The target is SoxY from Halothiobacillus, a carrier protein of bacterial thiosulfate oxidation. Its site here is an exposed strand and the surface beside it. The starting design, a 74-residue minibinder, pairs its third strand with that target strand and lays its first helix alongside.

Target sequence: MKKIVLASAIAALMIGTAHAANKAEVIVDSNQQFLEHMIPVNNSGITGTITVIPVAADKTKLVATIKGKNVAGPMPFSINLGRCDNSAAKVKYPLTDVVHGKSETVINAATGSLFQPDSLSFSLAESKSTPNKTVACGDIQ

Starting binder sequence: QRWVTPDGKTLDVDERKGSVTVRLVADVDRESRLAIKRIARLAILAKFALREEGSSEEARELLRQLREEIEALP

Predicted starting complex, target first:
């Protein structure tokens, strides 16, 4: 039996009813927020969570909490074109630098456009002096 | 306002509060996950259109598209 765990509030709404092996209950609430993650890159030990909040039809608020050593910042933060395994990633949306493990940004993008059609990822760099050294990354899904 | 499919999927729209809720049972596969994301996108857009004065035509069209996506799930 598989559980569907979406990175959004949908995953929190599994009601525990038994279903056929390949089926799951899904609740979509228009007021939901989405939870996204970053995993360590280059053995950094740095992880992150990003709450993705629709705030208007064309605007999304991104609230990140970063955990690990040496997260005082500023650490450059962005949404990049492509998945984390794509070494040629380009910045699509620059985000507020992470400072003391926190970042909060409003971008001019509809929340749905972060999931489709482009494959996008969150990317966190070590510091402003080492902006090409990625320490955490997470596919947006 | 509640819309219900023959197989028990539901769409609840509260026009006064401007909220949209969809309840369904879906397959655990990639195609269904993508469809659920399209449903979520439409529900969020419909919410903002329902809350925006003068956007009732847009809200009706988004809700029509949402019903089509719900019906298309197996």
């Amino acid at each position: 039996m598989k559980k569907i765990v979406l990175a959004s509030a949908i995953a929190a709404l599994m009601i525990g009813t038994a279903h056929a092996a390949n089926k799951a209950e899904v609740i979509v609430d228009s007021n939901q927020q989405f939870l996204e993650h970053m995993i360590p890159v280059n053995n950094s030990g740095i992880t992150g969570t990003i709450t993705v909040i629709p705030v208007a039809a064309d605007k999304t608020k991104l609230v990140a909490t970063i955990k690990g050593k040496n997260v005082a910042g500023p650490m450059p933060f962005s949404i990049n074109l492509g998945r984390c395994d794509n070494s040629a990633a380009k910045v699509k949306y620059p985000l507020t630098d992470v400072v003391h493990g926190k970042s909060e940004t409003v971008i001019n993008a509809a929340t749905g456009s972060l999931f489709q059609p482009d494959s996008l990822s969150f990317s966190l760099a070590e510091s402003k002096s080492t902006p090409n050294k990625t320490v955490a990354c997470g596919d947006i899904q | 306002q509640r819309w219900v499919t023959p197989d028990g999927k539901t769409l609840d729209v509260d026009e006064r509060k401007g909220s949209v809720t969809v309840r369904l049972v879906a397959d655990v596969d990639r195609e269904s996950r993508l469809a659920i994301k399209r449903i979520a996108r439409l529900a969020i857009l419909a919410k903002f259109a329902l809350r925006e004065e003068g956007s009732s035509e847009e809200a009706r069209e988004l809700l029509r598209q949402l019903r089509e996506e719900i019906e298309a799930l197996p």

All structures and binding changes here come from a predictive model, and none was measured in a laboratory. Each variant is made from the best design so far, called the baseline, and compared with it.

## Val28Thr

What happens when Val28Thr adds a hydroxyl to the loop after the binder's third strand? Predicted binding is weaker. Threonine is about the size of valine and keeps both the backbone hydrogen bond to target Asn22 and the packing against target Asn22 and Lys23, so the contacts do not explain the loss.

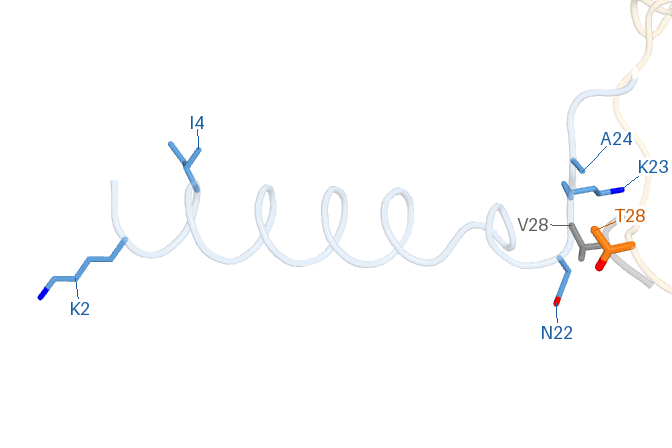
Val28Thr, with the old side chain gray, the new one orange, and target residues including Asn22 and Lys23 blue. Only one of the repeated predictions is pictured each time, with dashes for its possible hydrogen bonds; only those that persist from model to model count as bonds in the text.

## Ala43Glu

How does Ala43Glu, in the binder's first helix, fare? Computed binding goes down sharply. Alanine only grazes target Val28 and Ser30, and with glutamate the model cannot place the binder reliably. There is probably too little room beside the target strand for a longer, charged side chain.

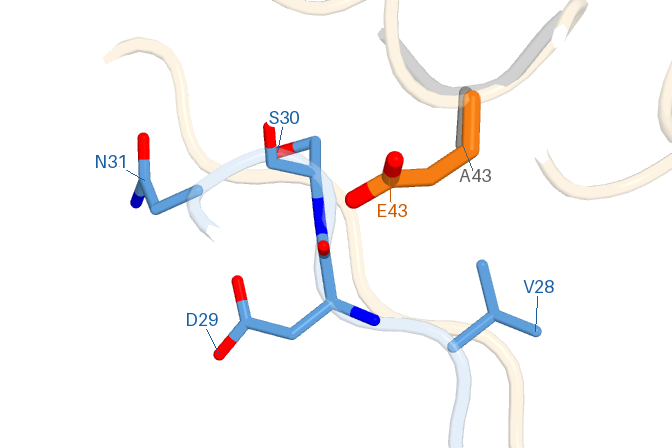
Ala43Glu laid onto the earlier pose, beside target Val28, Asp29, Ser30 and Asn31.

## Val20Ile, Ile36Met and Phe48Tyr

What if Val20Ile in the strand joins Ile36Met and Phe48Tyr in the helix? The predicted effect is strongly negative. Binder positions 20 and 36 keep their contacts with target Ser30 and Val26, and the tyrosine hydrogen-bonds to the backbone of target Pro54. Some packing appears elsewhere, but binder Leu45 loses target Ala57 and binder Arg51 loses target Asn31. Even conservative replacements can disturb their neighbors, though none can be singled out here.

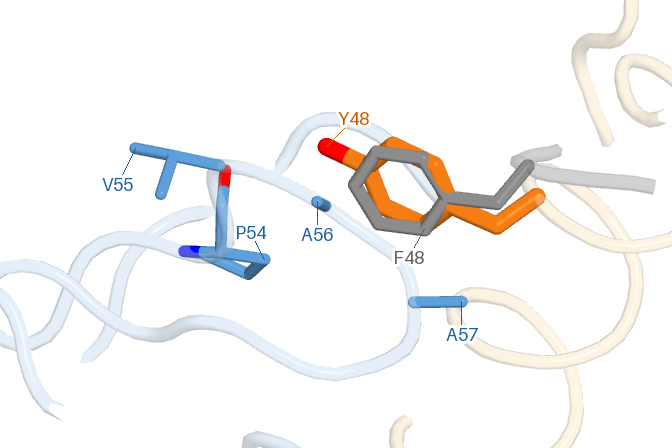
Phe48Tyr beside target Pro54, Val55, Ala56 and Ala57.

## Arg38Ser, Leu45Met and Phe48Ile

What do Arg38Ser, Leu45Met and Phe48Ile do together along the helix? The variant is far less likely to bind, by the model. In the baseline, the arginine brushes target Gln116, the leucine meets target Ala57, and the phenylalanine covers target Pro54 through Ala57. No dependable pose remains. Losing the broad ring may matter, but the three effects cannot be separated.

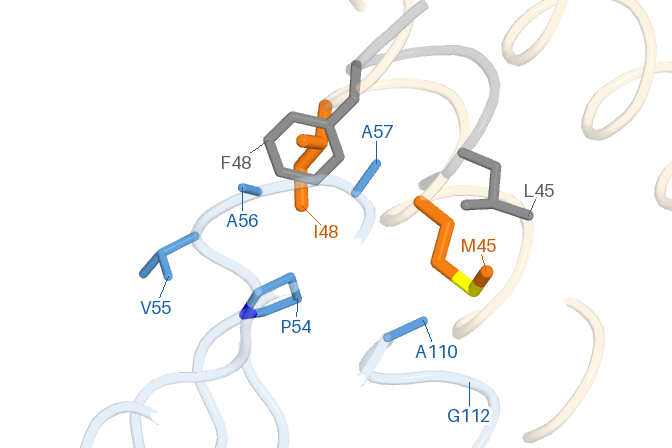
Phe48Ile and Leu45Met, with target Pro54 through Ala57, Ala110 and Gly112.

## Ala26Phe, Arg41Asn and Phe48Leu

Which way does the prediction move with Ala26Phe in the strand, plus Arg41Asn and Phe48Leu in the helix? Computed binding goes down. The new ring lies against target Ala24 through Val26, and position 41 trades target Gly112 for Phe34 and Thr111, but the leucine hardly reaches target Pro54. The binder shifts, and its Val28 loses a backbone bond to target Asn22. The added contacts apparently do not repay the losses.

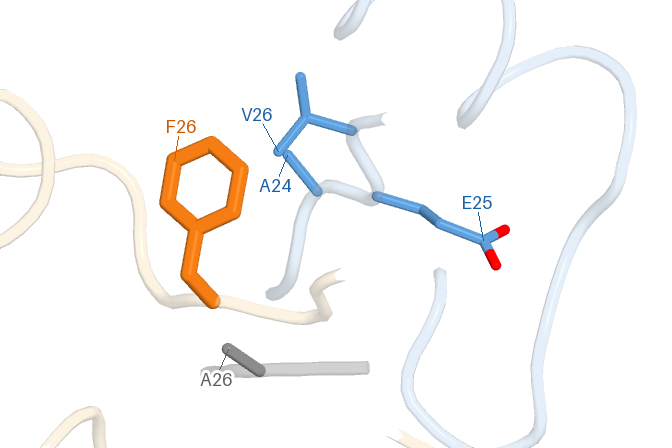
Ala26Phe beside target Ala24, Glu25 and Val26.

## Leu24Gln

What follows when Leu24Gln puts an amide in the middle of the pairing strand? Predicted binding is much weaker. Leucine packs against target Val26 while their backbones hydrogen-bond, whereas glutamine leaves the pose uncertain. A hydrophobic side chain may shelter the pairing from water or support the binder's own fold.

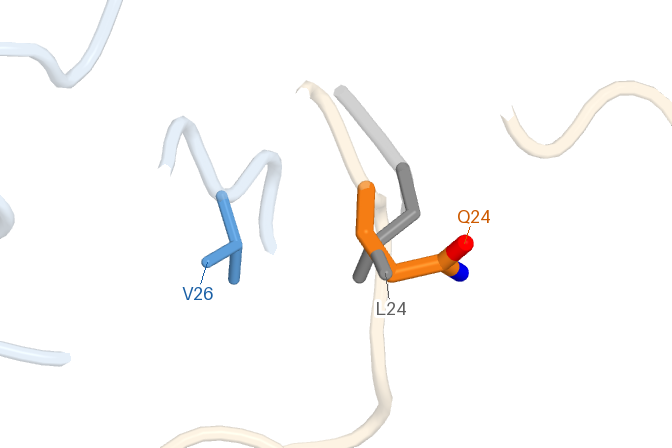
Leu24Gln laid onto the earlier pose, next to target Val26.

## Arg51Tyr

How does Arg51Tyr, late in the helix, affect the design? The predicted effect is negative. Arginine hydrogen-bonds to target Asn31, while tyrosine finds no lasting partner, perhaps because its rigid ring cannot follow the same path. Binder Lys47 also loses its bond to the backbone of target Ser30, and binder Ile39 leaves target Val28.

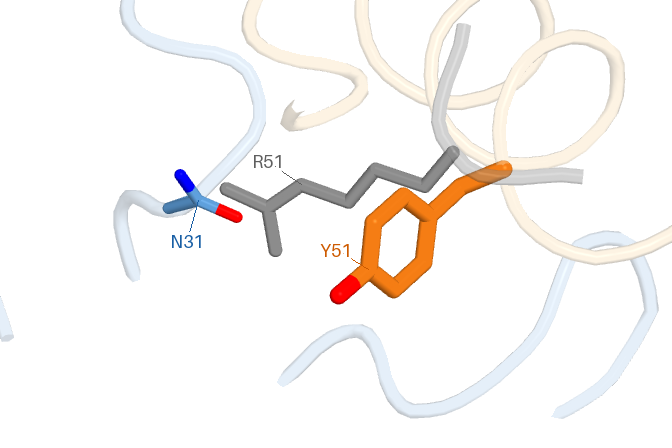
Arg51Tyr near target Asn31.

## Val22Ile, Ala26Lys and Val28Pro

What comes of Val22Ile and Ala26Lys in the strand, with Val28Pro just beyond it? Computed binding goes down steeply. The original residues make backbone bonds to target Val28, Ala24 and Asn22, respectively, and the variant has no trustworthy pose. Proline lacks a backbone amide hydrogen and could disrupt this pairing, although it is not tested alone.

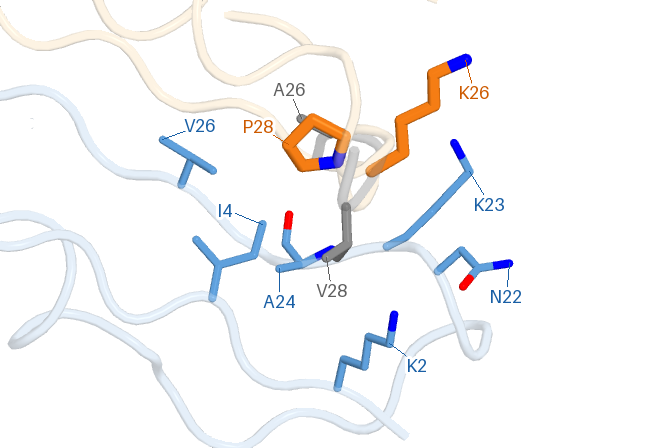
Val28Pro and Ala26Lys laid onto the earlier pose, near target Asn22, Lys23, Ala24 and Val26.

## Phe48Thr

What does the helix replacement Phe48Thr do by itself? The model finds the variant much less likely to bind. With the ring that covered target Pro54 through Ala57 gone, no clear docking arrangement emerges. Threonine is probably too short and polar for this nonpolar stretch.

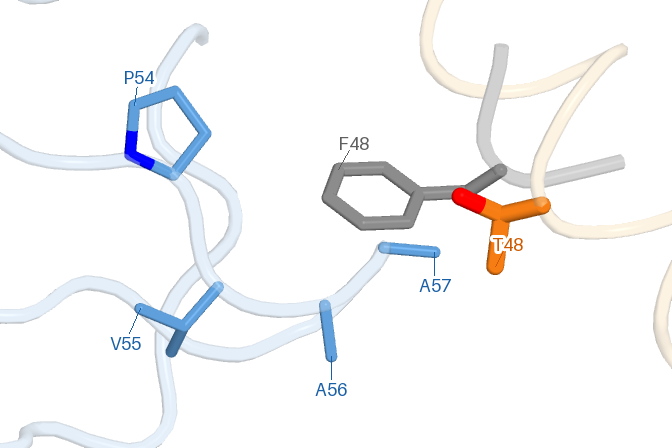
Phe48Thr laid onto the earlier pose, beside target Pro54 through Ala57.

## Arg33Ile

What happens with Arg33Ile, early in the helix? Predicted binding is stronger. Arginine has no consistent target contact, while isoleucine packs against target Met14. Offering a hydrophobic partner to that nonpolar side chain is the likely benefit. This variant becomes the baseline.

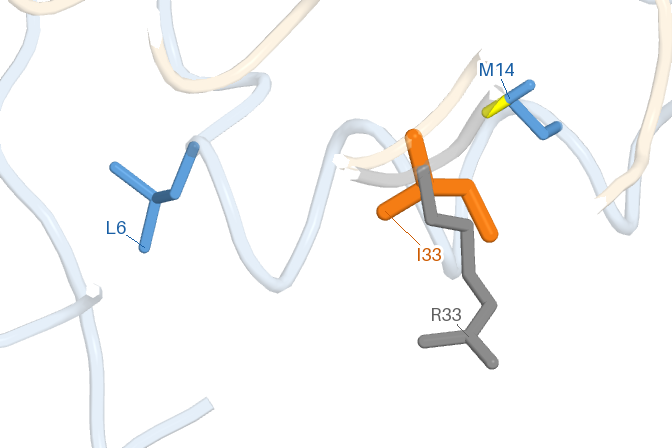
Arg33Ile with target Leu6 and Met14.

## Arg41Val

How does Arg41Val fare in the middle of the helix? Computed binding goes up. Arginine rests against target Gly112, whereas valine nestles among target Phe34, Pro54, Thr111 and Phe115, a largely hydrophobic patch that seems to suit a compact side chain. Binder Arg30 gains hydrogen bonds to target Ser119 and the Pro117 backbone, though it approaches the like charge of target Arg83, and binder Phe48 loses some packing. Val41 is carried forward with Ile33.

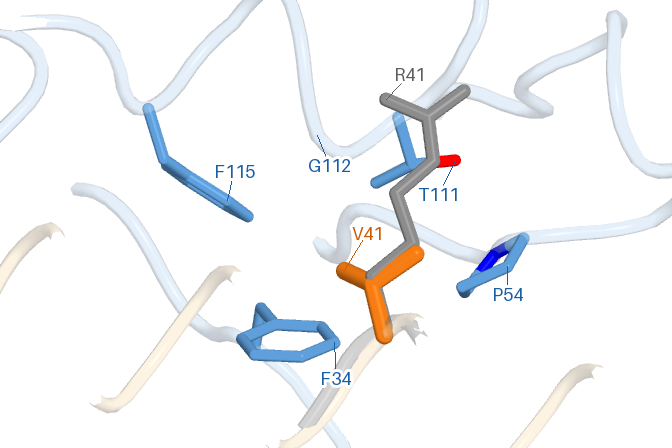
Arg41Val, with the old binder laid onto the new pose, among target Phe34, Pro54, Thr111 and Phe115.

## Lys37Arg

What is the effect of Lys37Arg, one helical turn earlier? Predicted binding is about the same. Both side chains form a salt bridge with target Glu36 and pack against target Phe34, Phe115 and Gln141. Arginine drops a bond to the backbone of target Gln141 while a little packing appears elsewhere. Either long, positive residue seems to serve, and the baseline keeps lysine.

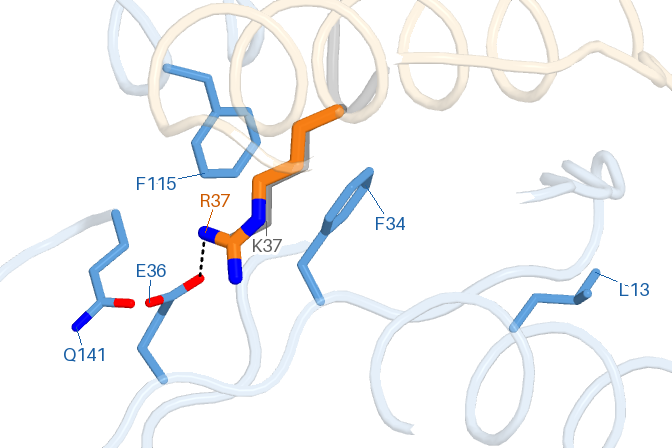
Lys37Arg with target Phe34, Glu36, Phe115 and Gln141.

## Val22Ala, Leu34Phe and Ala40Leu

What if Val22Ala trims a strand side chain while Leu34Phe and Ala40Leu enlarge two in the helix? The predicted effect is large and negative. The alanine keeps the backbone bond to target Val28, the ring adds target Gln116 and Ile140 to its contacts, and position 40 still meets target Phe34. Yet the binder moves, losing its Asp27 salt bridge to target Lys23 and its Arg23 packing on target Ile27. Added helix bulk may be displacing it, though no replacement is isolated.

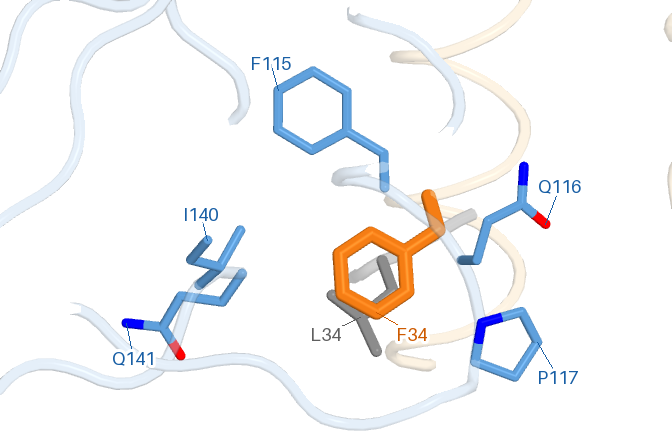
Leu34Phe near target Phe115, Gln116, Ile140 and Gln141.

## Val22Ala, Asp29Asn and Lys47Arg

How does Val22Ala fare alongside Asp29Asn in the loop and Lys47Arg in the helix? This variant is more likely to bind, by the model. The alanine preserves the backbone pairing with target Val28, and position 29 has no regular partner before or after. Arginine keeps lysine's hydrogen bond to target Asn31 and adds packing there, but gives up the bond to the backbone of target Ser30. Among other changes, binder Arg23 gains a salt bridge with target Glu25. The credit cannot be divided, and all three replacements enter the baseline.

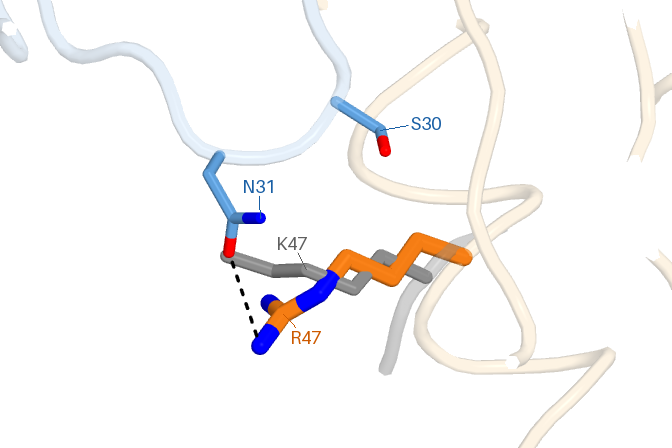
Lys47Arg beside target Ser30 and Asn31.

## Ala22Val, Val41Arg and Arg47Lys

What happens when Ala22Val, Val41Arg and Arg47Lys restore three starting residues? Predicted binding is far weaker. Position 22 still pairs with target Val28, and the lysine bonds to target Ser30 in place of Asn31. At position 41, arginine keeps none of valine's contacts with target Phe34, Thr111, Gly112 and Phe115. Given the earlier result for Arg41Val alone, this loss probably contributes.

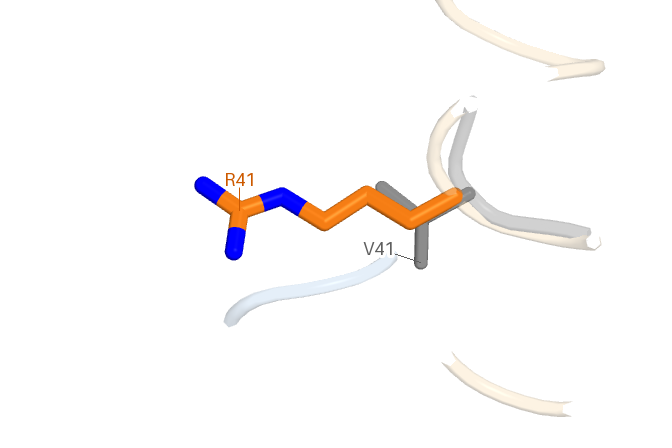
Val41Arg, with the old binder laid onto the new pose and no target residue close enough to draw.

## Val41Tyr

What does Val41Tyr do by placing a ring at this helix position? Computed binding goes down a long way. Tyrosine still touches target Thr111 and Gly112 but loses target Phe34 and Phe115. Like arginine, it seems too large to settle where valine fits.

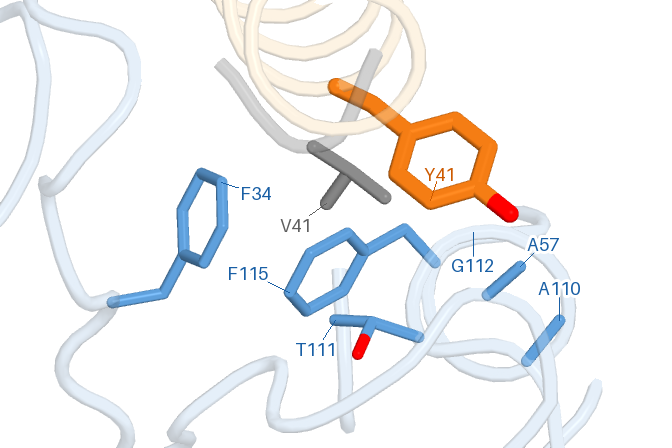
Val41Tyr with target Phe34, Thr111, Gly112 and Phe115.

## Arg23Ile

How does the strand respond to Arg23Ile? The predicted effect is roughly neutral. Isoleucine still packs against target Glu25, but loses the salt bridge to it and the contact with target Ile27. New packing by binder Val20 and Leu24 may compensate, or the bridge may be worth little. The baseline retains arginine.

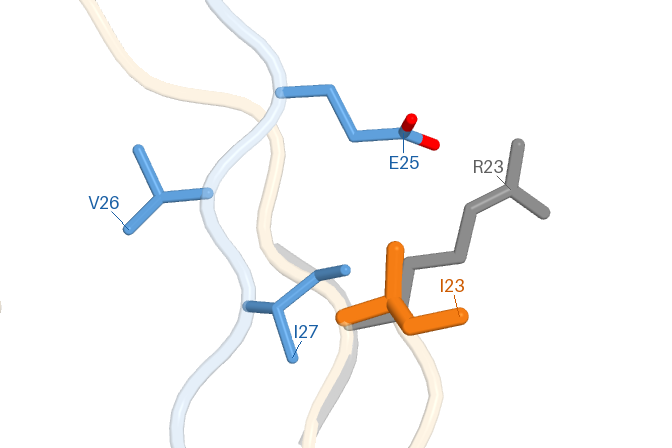
Arg23Ile beside target Glu25, Val26 and Ile27.

## Arg38Leu

What about exchanging another helix arginine, with Arg38Leu? By the model, the variant is far less likely to bind. Arginine packs against target Phe115 and hydrogen-bonds to its backbone, while leucine makes no sustained contact. Binder Arg23, Val41 and Phe48 also lose interactions. Arginine's reach and polar tip appear to matter here, and leucine offers neither.

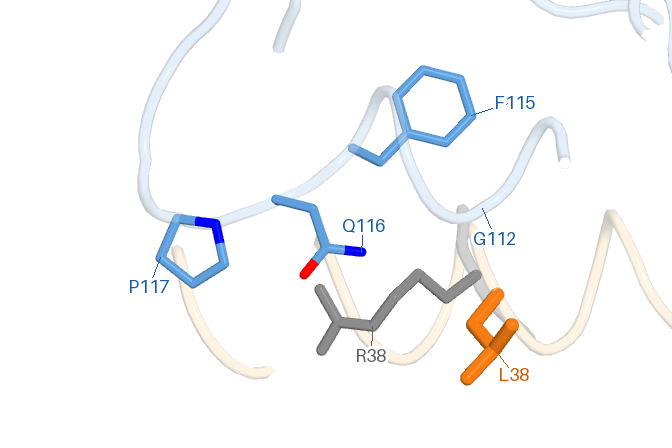
Arg38Leu near target Gly112, Phe115, Gln116 and Pro117.

## Leu45Phe

What results when Leu45Phe enlarges a hydrophobic helix residue? Predicted binding is weaker. Leucine touches target Ala57, and phenylalanine also reaches target Pro54 and Ala56. However, binder Phe48 loses target Pro54 and Val55, and binder Val41 loses target Gly112. The two rings may be competing for one surface.

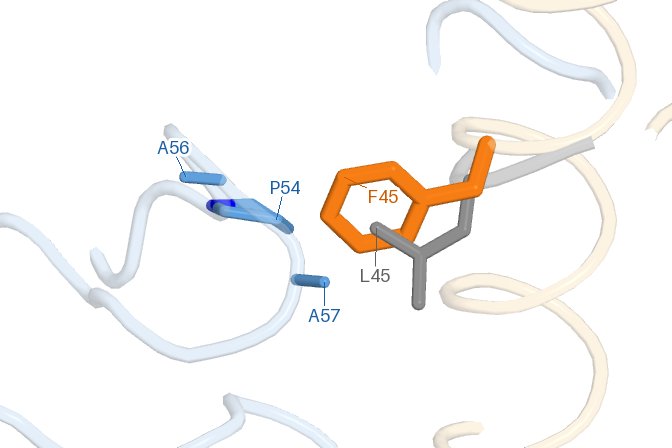
Leu45Phe beside target Pro54, Ala56 and Ala57.

## What SoxY wants from a binder

The best design carries Val22Ala, Asp29Asn, Arg33Ile, Arg41Val and Lys47Arg. Its predicted binding is much stronger than the starting design's, and the model is confident of its interface.

Final binder sequence: QRWVTPDGKTLDVDERKGSVTARLVADVNRESILAIKRIAVLAILARFALREEGSSEEARELLRQLREEIEALP

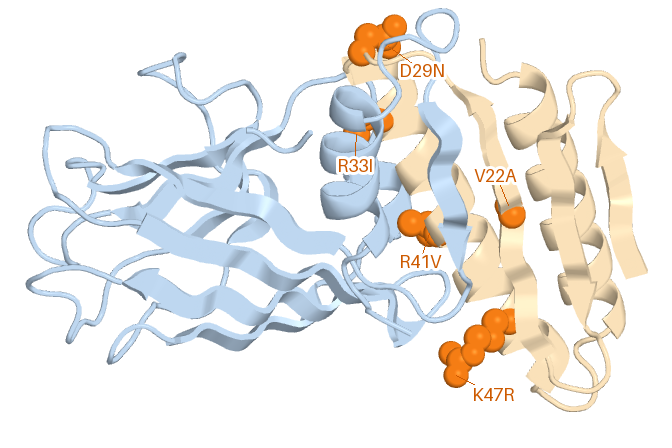
The final complex, with the target pale blue, the binder pale orange, and side chains that differ from the start as orange spheres.

The predictions favor a binder strand whose positions 20, 22, 24 and 26 pair through the backbone with target Ser30, Val28, Val26 and Ala24. Alanine suffices at 22, leucine is much preferred to glutamine at 24, and the salt bridge at 23 appears optional.

Along the helix, they favor hydrophobic side chains sized to each patch: isoleucine at 33 for target Met14, compact valine at 41 for target Phe34 and Phe115, leucine at 45 for target Ala57, and phenylalanine at 48 for target Pro54 and Val55. Long, positive side chains suit positions with polar partners: lysine or arginine at 37 for target Glu36, arginine at 38 for the backbone of target Phe115, and arginine near target Asn31 at 51 and possibly 47.

The predictions disfavor arginine or tyrosine at binder position 41, glutamate at 43, phenylalanine at 45, leucine at 38, and threonine at 28 or 48. Every variant that replaces binder Phe48 lowers computed binding, though only threonine is tested alone. Extra bulk at 34 and 40 and proline at 28 also look unfavorable, on the weaker evidence of combined replacements.